# A Nanobody on NADH-Quinone Oxidoreductase Subunit C: Mutations at the Interface

The target is subunit C of NADH-quinone oxidoreductase from Eubacteriales, possibly a single domain of it. The binder is a nanobody of 113 residues. Structures and binding outcomes alike come from computation here; nothing has been measured.

Target sequence: MRDGIIMEVGAGSLVPEVLMLKHEGYRLVQICATKTEKGYELTYSFGQAYKLVNLRLKLAPGAEVVSISDIYEPAFLYENEIHDLFGIKVRMMALDYEGNLYRIDQKNPFQ

Starting nanobody sequence: QVQLVESGGGLVQPGRSLRLSCAASGYDFSLFAMAWYRQAPGKQRELVASISDIGSTNYADSVKGRFTISRDNGKNTVYLQMNSLKPEDTAVYYCNVFFRDYWGQGTQVTVSS

The two are predicted to dock like this:
Amino acid sequence: MRDGIIMEVGAGSLVPEVLMLKHEGYRLVQICATKTEKGYELTYSFGQAYKLVNLRLKLAPGAEVVSISDIYEPAFLYENEIHDLFGIKVRMMALDYEGNLYRIDQKNPFQ
Amino acid sequence: QVQLVESGGGLVQPGRSLRLSCAASGYDFSLFAMAWYRQAPGKQRELVASISDIGSTNYADSVKGRFTISRDNGKNTVYLQMNSLKPEDTAVYYCNVFFRDYWGQGTQVTVSS
């Protein structure tokens, strides 16, 4: 796997970006967490053929992150490990005030 | 339907500047990273610059210090400011929703005496 692009994203864009990667045929490679001076850094790595794409979140202490296990089921293993090792809370997707989820496969914004 | 429309290309002399624009529609622009690619004749398309939802940027080494990518989420537009243009920057420049197979039509940039 070649060195990949690292893109720092906002927490609100994690699920949309991951969903797009799923639609483009990427596989989940891993999720890594690193303790930093200002909190934590989560890196979600995705691969397709020779491409490696990394989405990076910076989290303050005590922040939560939305699970991507509804998009990539194997993610739950990494997310559980991260919770167990670092205490990072991983929460499931929830409906917004109009019943919309951050999962948007029926309403693919790229169609 | 996703649409990306590039503009701002043209013929310029070496050392001059151009600003490219890409108007995006058909999706929630503010949530996704955007990129500029370029393709010179006979070459593969290459990444020039990318910008994330929160403004984090990456640049190809060949353009660092000369090109600046930016976005205006209120106008659903991504820009590429190209300064100190060189003949080797001659290419068709494409706007792209980063990581997906949606591209604009391209805008030609020609840097020549």

Residues are numbered sequentially along each chain, so antibody numbering schemes do not apply.

In the starting model, all three CDR loops touch the target. In CDR1, the binder's Phe32 lies against the target's Pro16, Glu17, Met20, Pro109 and Phe110, while the backbones of Leu31 and Ala33 hydrogen-bond to the target's Ser13 and Glu17. In CDR2, the side chains of Ser52, Asp53 and Asn58 hydrogen-bond to the target's backbone at Glu8, Gly10 and Ile6, and Ile54 rests on Glu8 and Val9. In CDR3, Phe98 covers the target's Ile5 and Met7, Phe99 reaches Leu21, Val53 and Leu55, and Arg100 and Asp101 lie near Glu24. This design is the first baseline. Each candidate is compared with the current baseline and replaces it only if it is predicted to be better.

## Ile54Met + Arg100Tyr + Asp101Arg

This candidate carries one mutation in CDR2 and two in CDR3, and is predicted to bind about as well as the baseline, which stays in place. Met54 keeps the contacts with the target's Glu8 and Val9 and adds Gly10. Tyr100 touches the same residues as Arg100 did: Met20, Glu24 and Phe110. Arg101 keeps its backbone hydrogen bond to Glu24 and adds a salt bridge to it. Opposite charges should attract, yet no net gain is predicted, and the contacts do not say why.

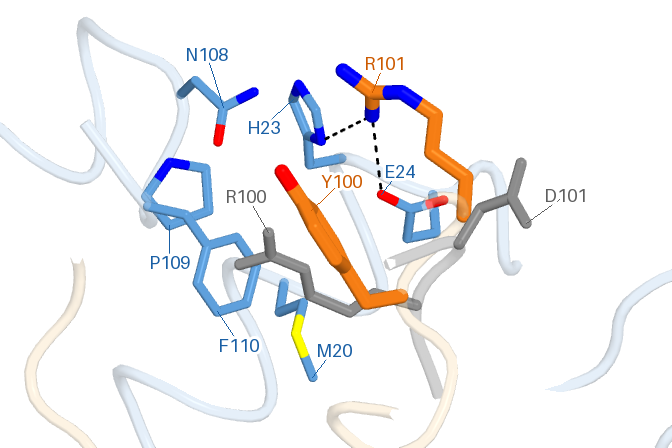
Close-up of Arg100Tyr and Asp101Arg, with the old side chains gray, the new ones orange and target residues including Met20, Glu24 and Phe110 blue. Only one of the repeated predictions is pictured each time, with dashes for its possible hydrogen bonds; the text counts only contacts that most of the models share.

## Tyr27Val + Ser52Tyr

With these mutations in CDR1 and CDR2, the candidate is predicted to destabilize the complex severely, so the baseline is kept. Before the change, Tyr27 lies against the target's Phe110, and Ser52 touches Met7 while its side chain hydrogen-bonds to the backbone of Glu8. The model no longer places the variant reliably, so its new contacts cannot be read. Tyrosine is much bulkier than serine and may not fit at position 52, but the loss of Tyr27 could matter as much.

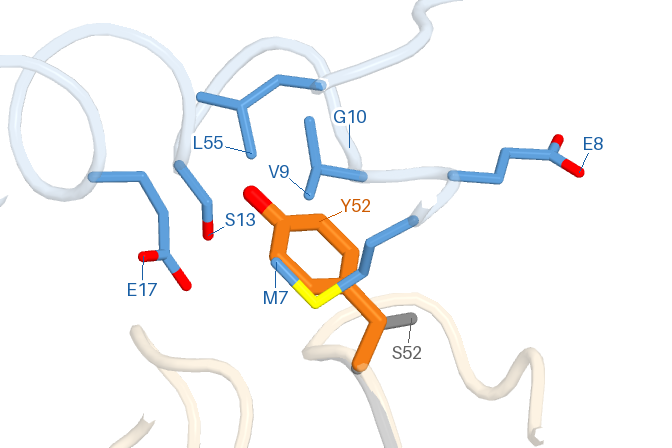
Close-up of Ser52Tyr, laid onto the earlier design's pose, near the target's Met7, Glu8 and Val9.

## Phe32Val + Ser52Arg + Asp101Phe

Here one residue changes in each CDR, and the result is a far poorer predicted binder; the baseline does not move. Phe32 had a broad contact with the target's Pro16, Glu17, Met20, Pro109 and Phe110. Valine is smaller and not aromatic, so it probably covers less of that surface. Ser52 and Asp101 change as well, and with no trustworthy binding pose the three effects cannot be separated.

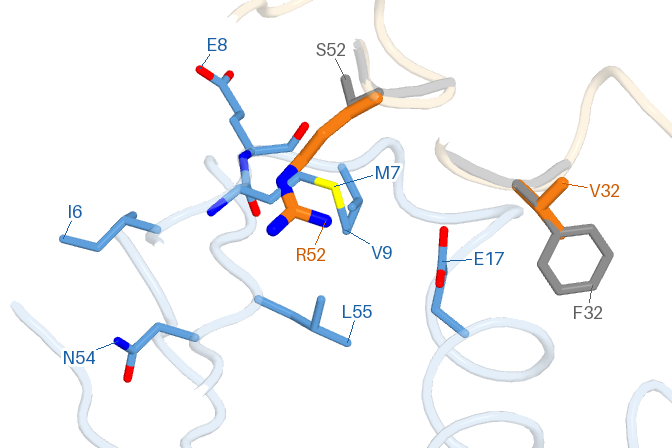
Close-up of Phe32Val and Ser52Arg, laid onto the earlier design's pose, near the target's Met7, Glu8 and Glu17.

## Gly26Lys + Phe32Trp + Arg100Tyr

This set, two mutations in CDR1 and one in CDR3, is predicted to destabilize the complex by a large margin, and the baseline remains. Gly26 has no steady contact with the target, whereas Phe32 and Arg100 both do. Tryptophan is aromatic like phenylalanine but larger, so crowding is one possible cause. The prediction gives no dependable pose to confirm it, and the blame cannot be assigned to one residue.

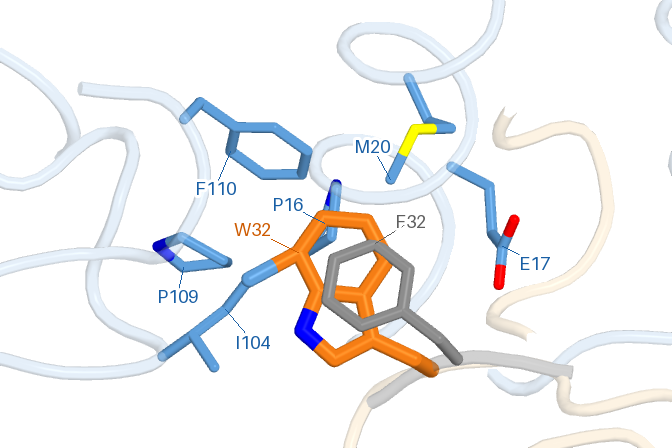
Close-up of Phe32Trp near the target's Pro16, Glu17, Met20, Pro109 and Phe110.

## Ser56Lys

This single CDR2 mutation makes a poorer predicted binder, and the baseline is retained. Ser56 sits against the target's Glu8. Lys56 keeps that contact and adds a salt bridge to the same residue, which looks favorable on paper. The contacts therefore do not explain the loss. The lesson is that an extra charge pair in a model does not guarantee a better predicted complex.

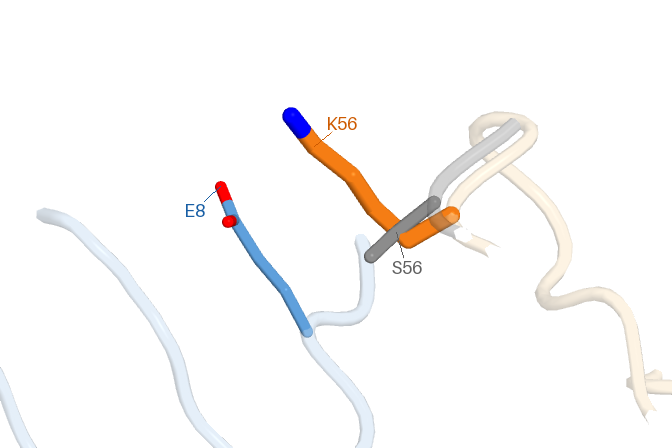
Close-up of Ser56Lys beside the target's Glu8.

## Leu31Lys + Tyr102Pro

Together, these CDR1 and CDR3 mutations are predicted to destabilize the complex, so the candidate is set aside. Leu31 hydrogen-bonds to the target's Ser13 through its backbone, and Tyr102 lies against Phe110. Proline lacks tyrosine's aromatic ring, which may weaken the contact with Phe110. The variant's placement is too uncertain to show what either new residue does, and the pair leaves their shares unresolved.

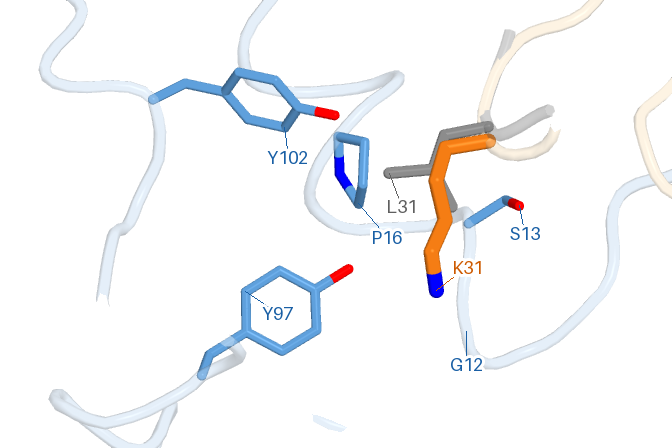
Close-up of Leu31Lys near the target's Gly12, Ser13 and Pro16.

## Asp101Ser

This lone CDR3 mutation is predicted to stabilize the complex strongly, and Ser101 enters the baseline. The backbone hydrogen bond from position 101 to the target's Glu24 survives, and a second hydrogen bond to Glu24 appears. Aspartate and glutamate are both negatively charged, so a likely reason is that serine removes a repulsion while remaining polar. Because nothing else changes, the gain belongs to this position.

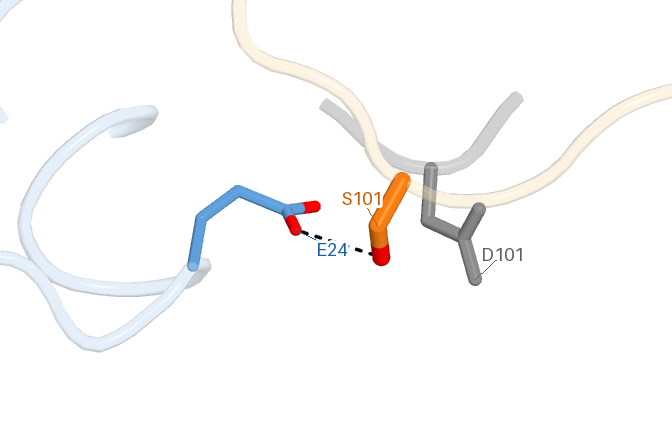
Close-up of Asp101Ser beside the target's Glu24.

## Ile54Thr + Phe98Glu + Phe99Tyr

One CDR2 and two CDR3 mutations combine here into a far poorer predicted binder, leaving the baseline with Ser101 unchanged. Phe98 had covered the target's Ile5 and Met7, while Phe99 had met Met20, Leu21, Val53 and Leu55. Glutamate puts a negative charge where the neighbors are greasy, a plausible source of trouble. Even so, the pose is unreliable and three residues differ, so this remains a suspicion.

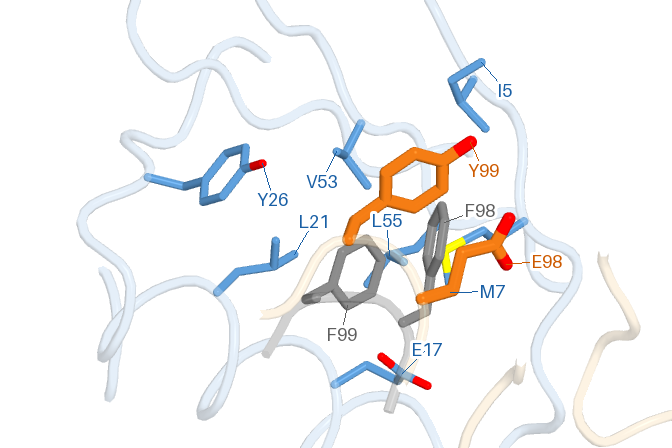
Close-up of Phe99Tyr and Phe98Glu near the target's Ile5, Met7, Leu21, Val53 and Leu55.

## Ser52Gln

Changed alone, this CDR2 residue yields a candidate predicted to destabilize the complex heavily, and the baseline holds. Ser52 touches the target's Met7 and hydrogen-bonds through its side chain to the backbone of Glu8. Glutamine is also polar and could in principle hydrogen-bond, but it is longer, so size is the likelier problem. No well-defined pose emerges to test that idea.

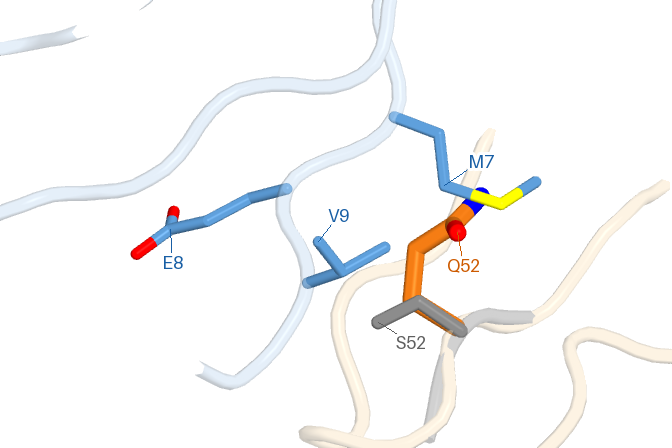
Close-up of Ser52Gln, laid onto the earlier design's pose, near the target's Met7, Glu8 and Val9.

## Gly26Gln + Ser52Asn + Asp53Val

This candidate alters CDR1 once and CDR2 twice, and is a far poorer predicted binder than the baseline, which stays. Asp53 had touched the target's Val9 and Ser13 while its side chain hydrogen-bonded to Ser13 and to the backbone of Gly10. Valine cannot make side-chain hydrogen bonds, so losing these is a reasonable partial explanation. Ser52Asn may contribute too, and the modelled placement is too unsure to divide the effect.

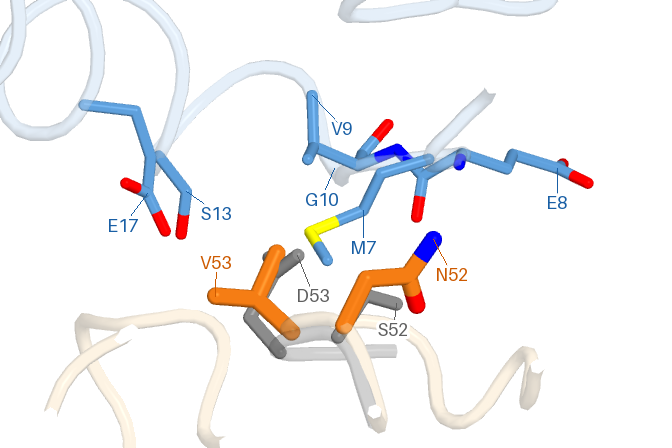
Close-up of Asp53Val and Ser52Asn, laid onto the earlier design's pose, near the target's Glu8, Gly10 and Ser13.

## Phe32Tyr + Phe99Leu

This CDR1 and CDR3 pair is predicted to stabilize the complex, and both mutations join the baseline. Tyr32 keeps its contacts with the target's Pro16 and Phe110 but loses those with Glu17 and Pro109. Leu99 still meets Leu21 and Val53, gains Tyr26, and gives up Met20 and Leu55. The count of neighbors falls, so contacts alone do not explain the gain. Both replacements do preserve character: Tyr32 is aromatic and Leu99 is greasy. Which one helps is unknown.

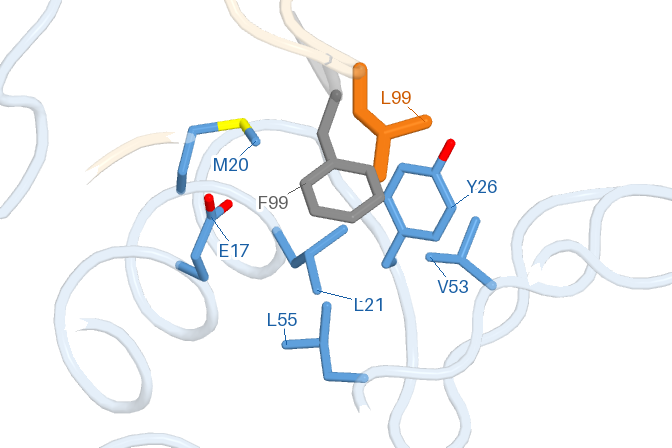
Close-up of Phe99Leu near the target's Met20, Leu21, Tyr26, Val53 and Leu55.

## Ile54Tyr

On its own, this CDR2 mutation is predicted to destabilize the complex greatly, so Ile54 stays in the baseline. Isoleucine had rested against the target's Glu8 and Val9. Tyrosine is larger and carries a polar hydroxyl, and its bulk may be poorly tolerated here. The model settles on no dependable arrangement, so what replaces the old contacts is unknown.

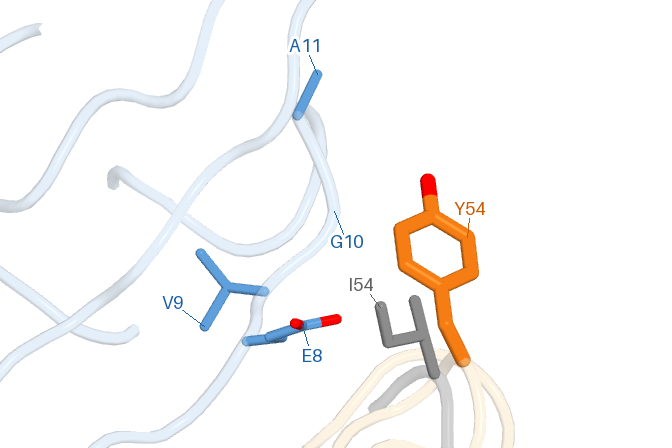
Close-up of Ile54Tyr near the target's Glu8, Val9 and Gly10.

## Ser101Pro

This single CDR3 mutation gives a far poorer predicted binder, and Ser101 is kept. Both hydrogen bonds from Ser101 to the target's Glu24 disappear, leaving Pro101 merely in contact with that residue. Arg100 picks up Met20, which evidently does not compensate. Proline has no backbone N–H to donate and no polar side chain, so the lost hydrogen bonds are a likely cause.

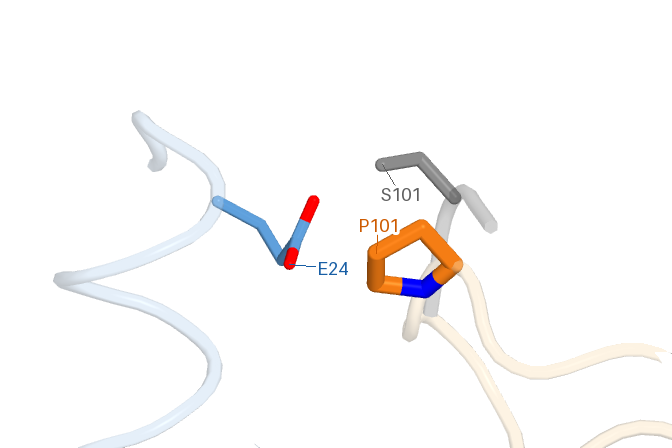
Close-up of Ser101Pro beside the target's Glu24.

## Ala33Leu

With this one CDR1 mutation, predicted binding is about level with the baseline, which is not replaced. Leu33 keeps the contact with the target's Met7 and the backbone hydrogen bond to Glu17, and also reaches Val9 and the side of Glu17. Elsewhere, Ser52 loses Met7, and Asn58 loses its hydrogen bond to the backbone of Ile6. The gains and losses may roughly cancel.

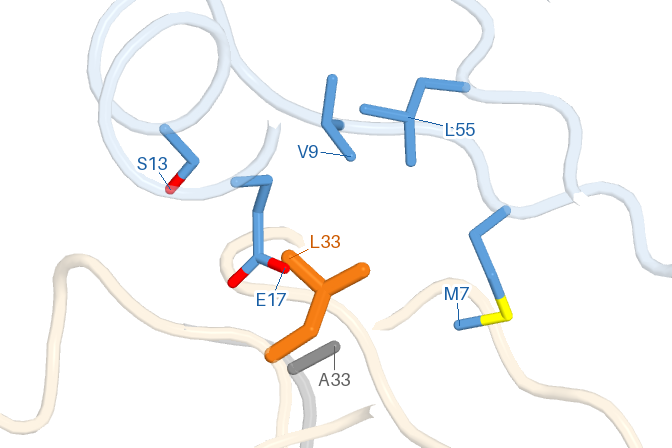
Close-up of Ala33Leu near the target's Met7, Val9 and Glu17.

## Ser30Val + Phe98Val + Arg100Ser

One CDR1 and two CDR3 mutations together are predicted to destabilize the complex sharply; the baseline stands. Residue 30 grazes the target's Ser13 before and after. Val98 retains Met7 but loses Ile5, and Ser100 trades Phe110 for Met20. Contacts of Ser52 with Met7, Ser56 with Glu8 and Leu99 with Tyr26 also vanish. Valine's smaller greasy surface at position 98 may be part of the reason, but the mutations are not isolated.

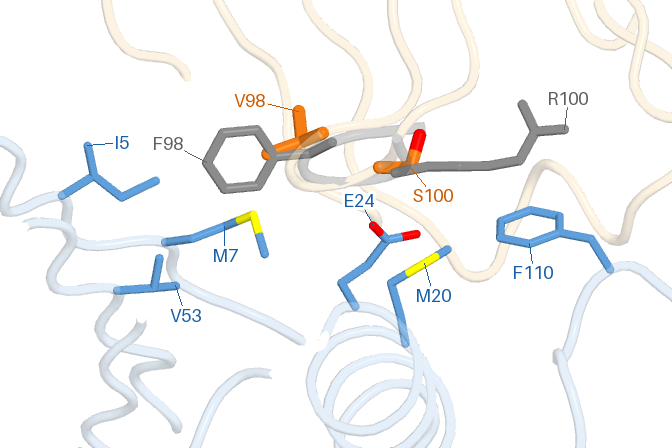
Close-up of Phe98Val and Arg100Ser near the target's Ile5, Met7, Met20 and Phe110.

## Met34Gln + Arg100Gly + Ser101Asn

This candidate, with one CDR1 and two CDR3 mutations, is a better predicted binder, and all three changes enter the baseline. Residue 34 has no steady target contact in either form. Gly100 has only marginal contact with the target's Met20 and Glu24, whereas Arg100 had touched Phe110. Asn101 keeps the backbone hydrogen bond to Glu24 but not the second one. Meanwhile, Tyr32 and Tyr102 gain Met20, and the side chain of Ser56 hydrogen-bonds to the backbone of Glu8. These new contacts may help, though no single mutation can claim the gain.

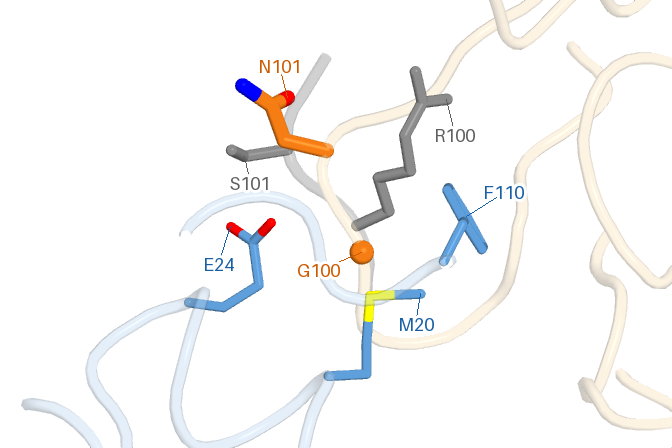
Close-up of Arg100Gly and Ser101Asn near the target's Met20, Glu24 and Phe110.

## Tyr27Leu + Asn101Asp

Mutating CDR1 and CDR3 together here is predicted to destabilize the complex to a large degree, so the baseline keeps Tyr27 and Asn101. Leu27 loses the target's Phe110 and only brushes Met20. Asp101 retains the backbone hydrogen bond to Glu24 but brings a like charge close to it. Val2 and Tyr32 also lose Phe110, and Ser56 loses its hydrogen bond. Charge repulsion is a plausible contributor, alongside the loss of an aromatic ring at position 27.

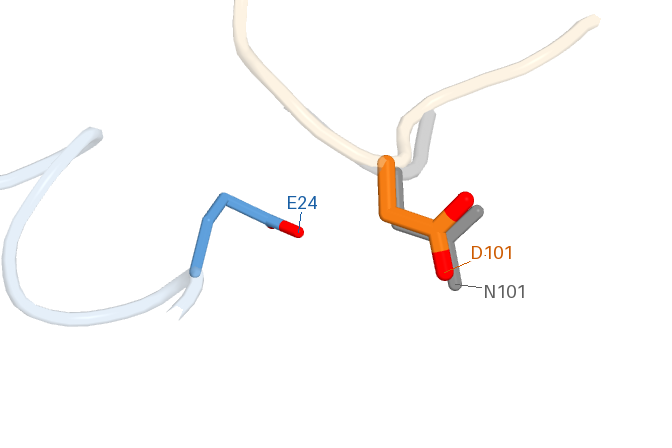
Close-up of Asn101Asp beside the target's Glu24.

## Gln34Met + Gly100Ala

This CDR1 and CDR3 pair is a poorer predicted binder, and the baseline is unchanged. Residue 34 still has no steady contact with the target. Ala100 now rests on Met20, but Tyr102 loses that same residue. One small contact thus replaces another from a larger aromatic side chain, which may account for some of the loss. The share due to residue 34 is unknown.

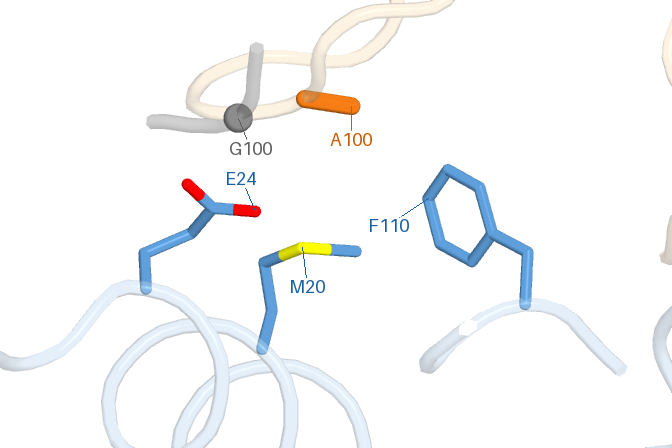
Close-up of Gly100Ala near the target's Met20, Glu24 and Phe110.

## Leu31Ile + Ile54Arg

This combination of CDR1 and CDR2 mutations is predicted to destabilize the complex profoundly, and the baseline is retained. Leu31 had supplied a backbone hydrogen bond to the target's Ser13, and Ile54 had covered Glu8 and Val9. Arginine swaps a greasy side chain for a long, charged one, which may suit Val9 badly despite the nearby Glu8. With no trustworthy pose, the roles of the two mutations stay entangled.

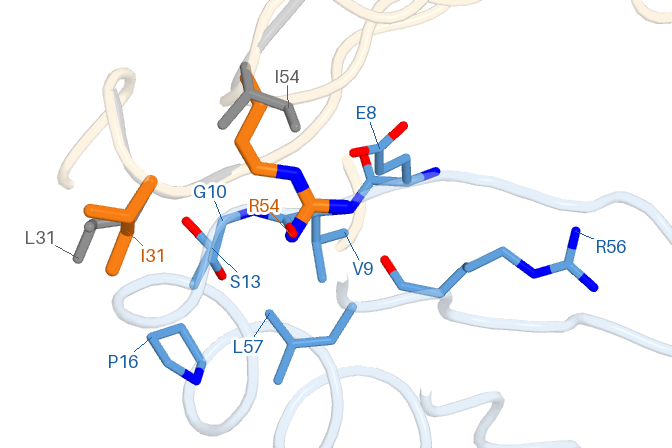
Close-up of Ile54Arg and Leu31Ile, laid onto the earlier design's pose, near the target's Glu8, Val9 and Ser13.

## The Final Design

The best candidate is the last baseline, which combines Phe32Tyr, Met34Gln, Phe99Leu, Arg100Gly and Asp101Asn relative to the start. It is a far better predicted binder than the starting design, and its interface is modelled with confidence.

Final nanobody sequence: QVQLVESGGGLVQPGRSLRLSCAASGYDFSLYAQAWYRQAPGKQRELVASISDIGSTNYADSVKGRFTISRDNGKNTVYLQMNSLKPEDTAVYYCNVFLGNYWGQGTQVTVSS

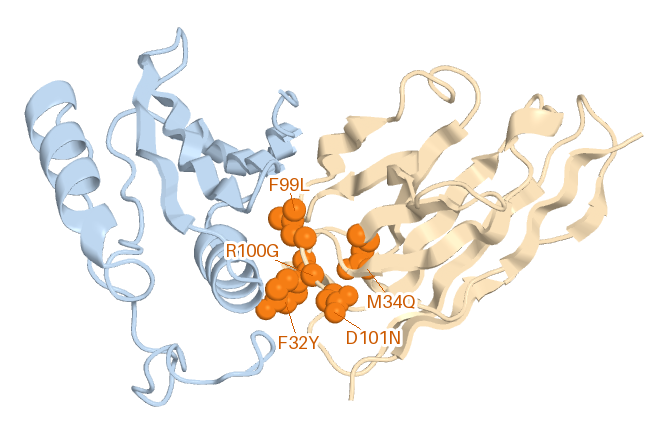
The whole final complex, with the target pale blue, the binder pale orange and the side chains that differ from the start shown as orange spheres.

## What This Target Wants from a Binder

The predictions favor a small, uncharged polar residue at binder position 101, facing the target's Glu24. Serine alone brings a large predicted gain over aspartate, and asparagine appears in a later improved combination. Proline is strongly disfavored. A salt bridge is no sure remedy: arginine at 101 comes with no net gain in a triple mutant, and lysine at 56, tested alone beside Glu8, is predicted to be worse.

In CDR2, the advice is to keep Ser52. Every larger replacement tried falls in a far poorer candidate, and glutamine does so alone. Ile54 suits the patch by Glu8 and Val9; methionine is tolerated in a combination, while tyrosine alone is strongly disfavored. Asp53 is worth keeping for its hydrogen bonds, though its only replacement was tested alongside others.

Around the target's Pro16, Met20 and Phe110, the predictions favor aromatic side chains at positions 27, 32 and 102. At 32, tyrosine belongs to an improved pair, while valine and tryptophan appear only in failing groups. Greasy residues look right at 98 and 99, with phenylalanine at 98 and leucine at 99 in the final design. Position 100 accepts glycine in the best design, so a large side chain is not required there.

Mutations tested only in groups deserve caution, since their separate effects remain unknown. Above all, a new contact is not by itself a reason to expect stronger binding.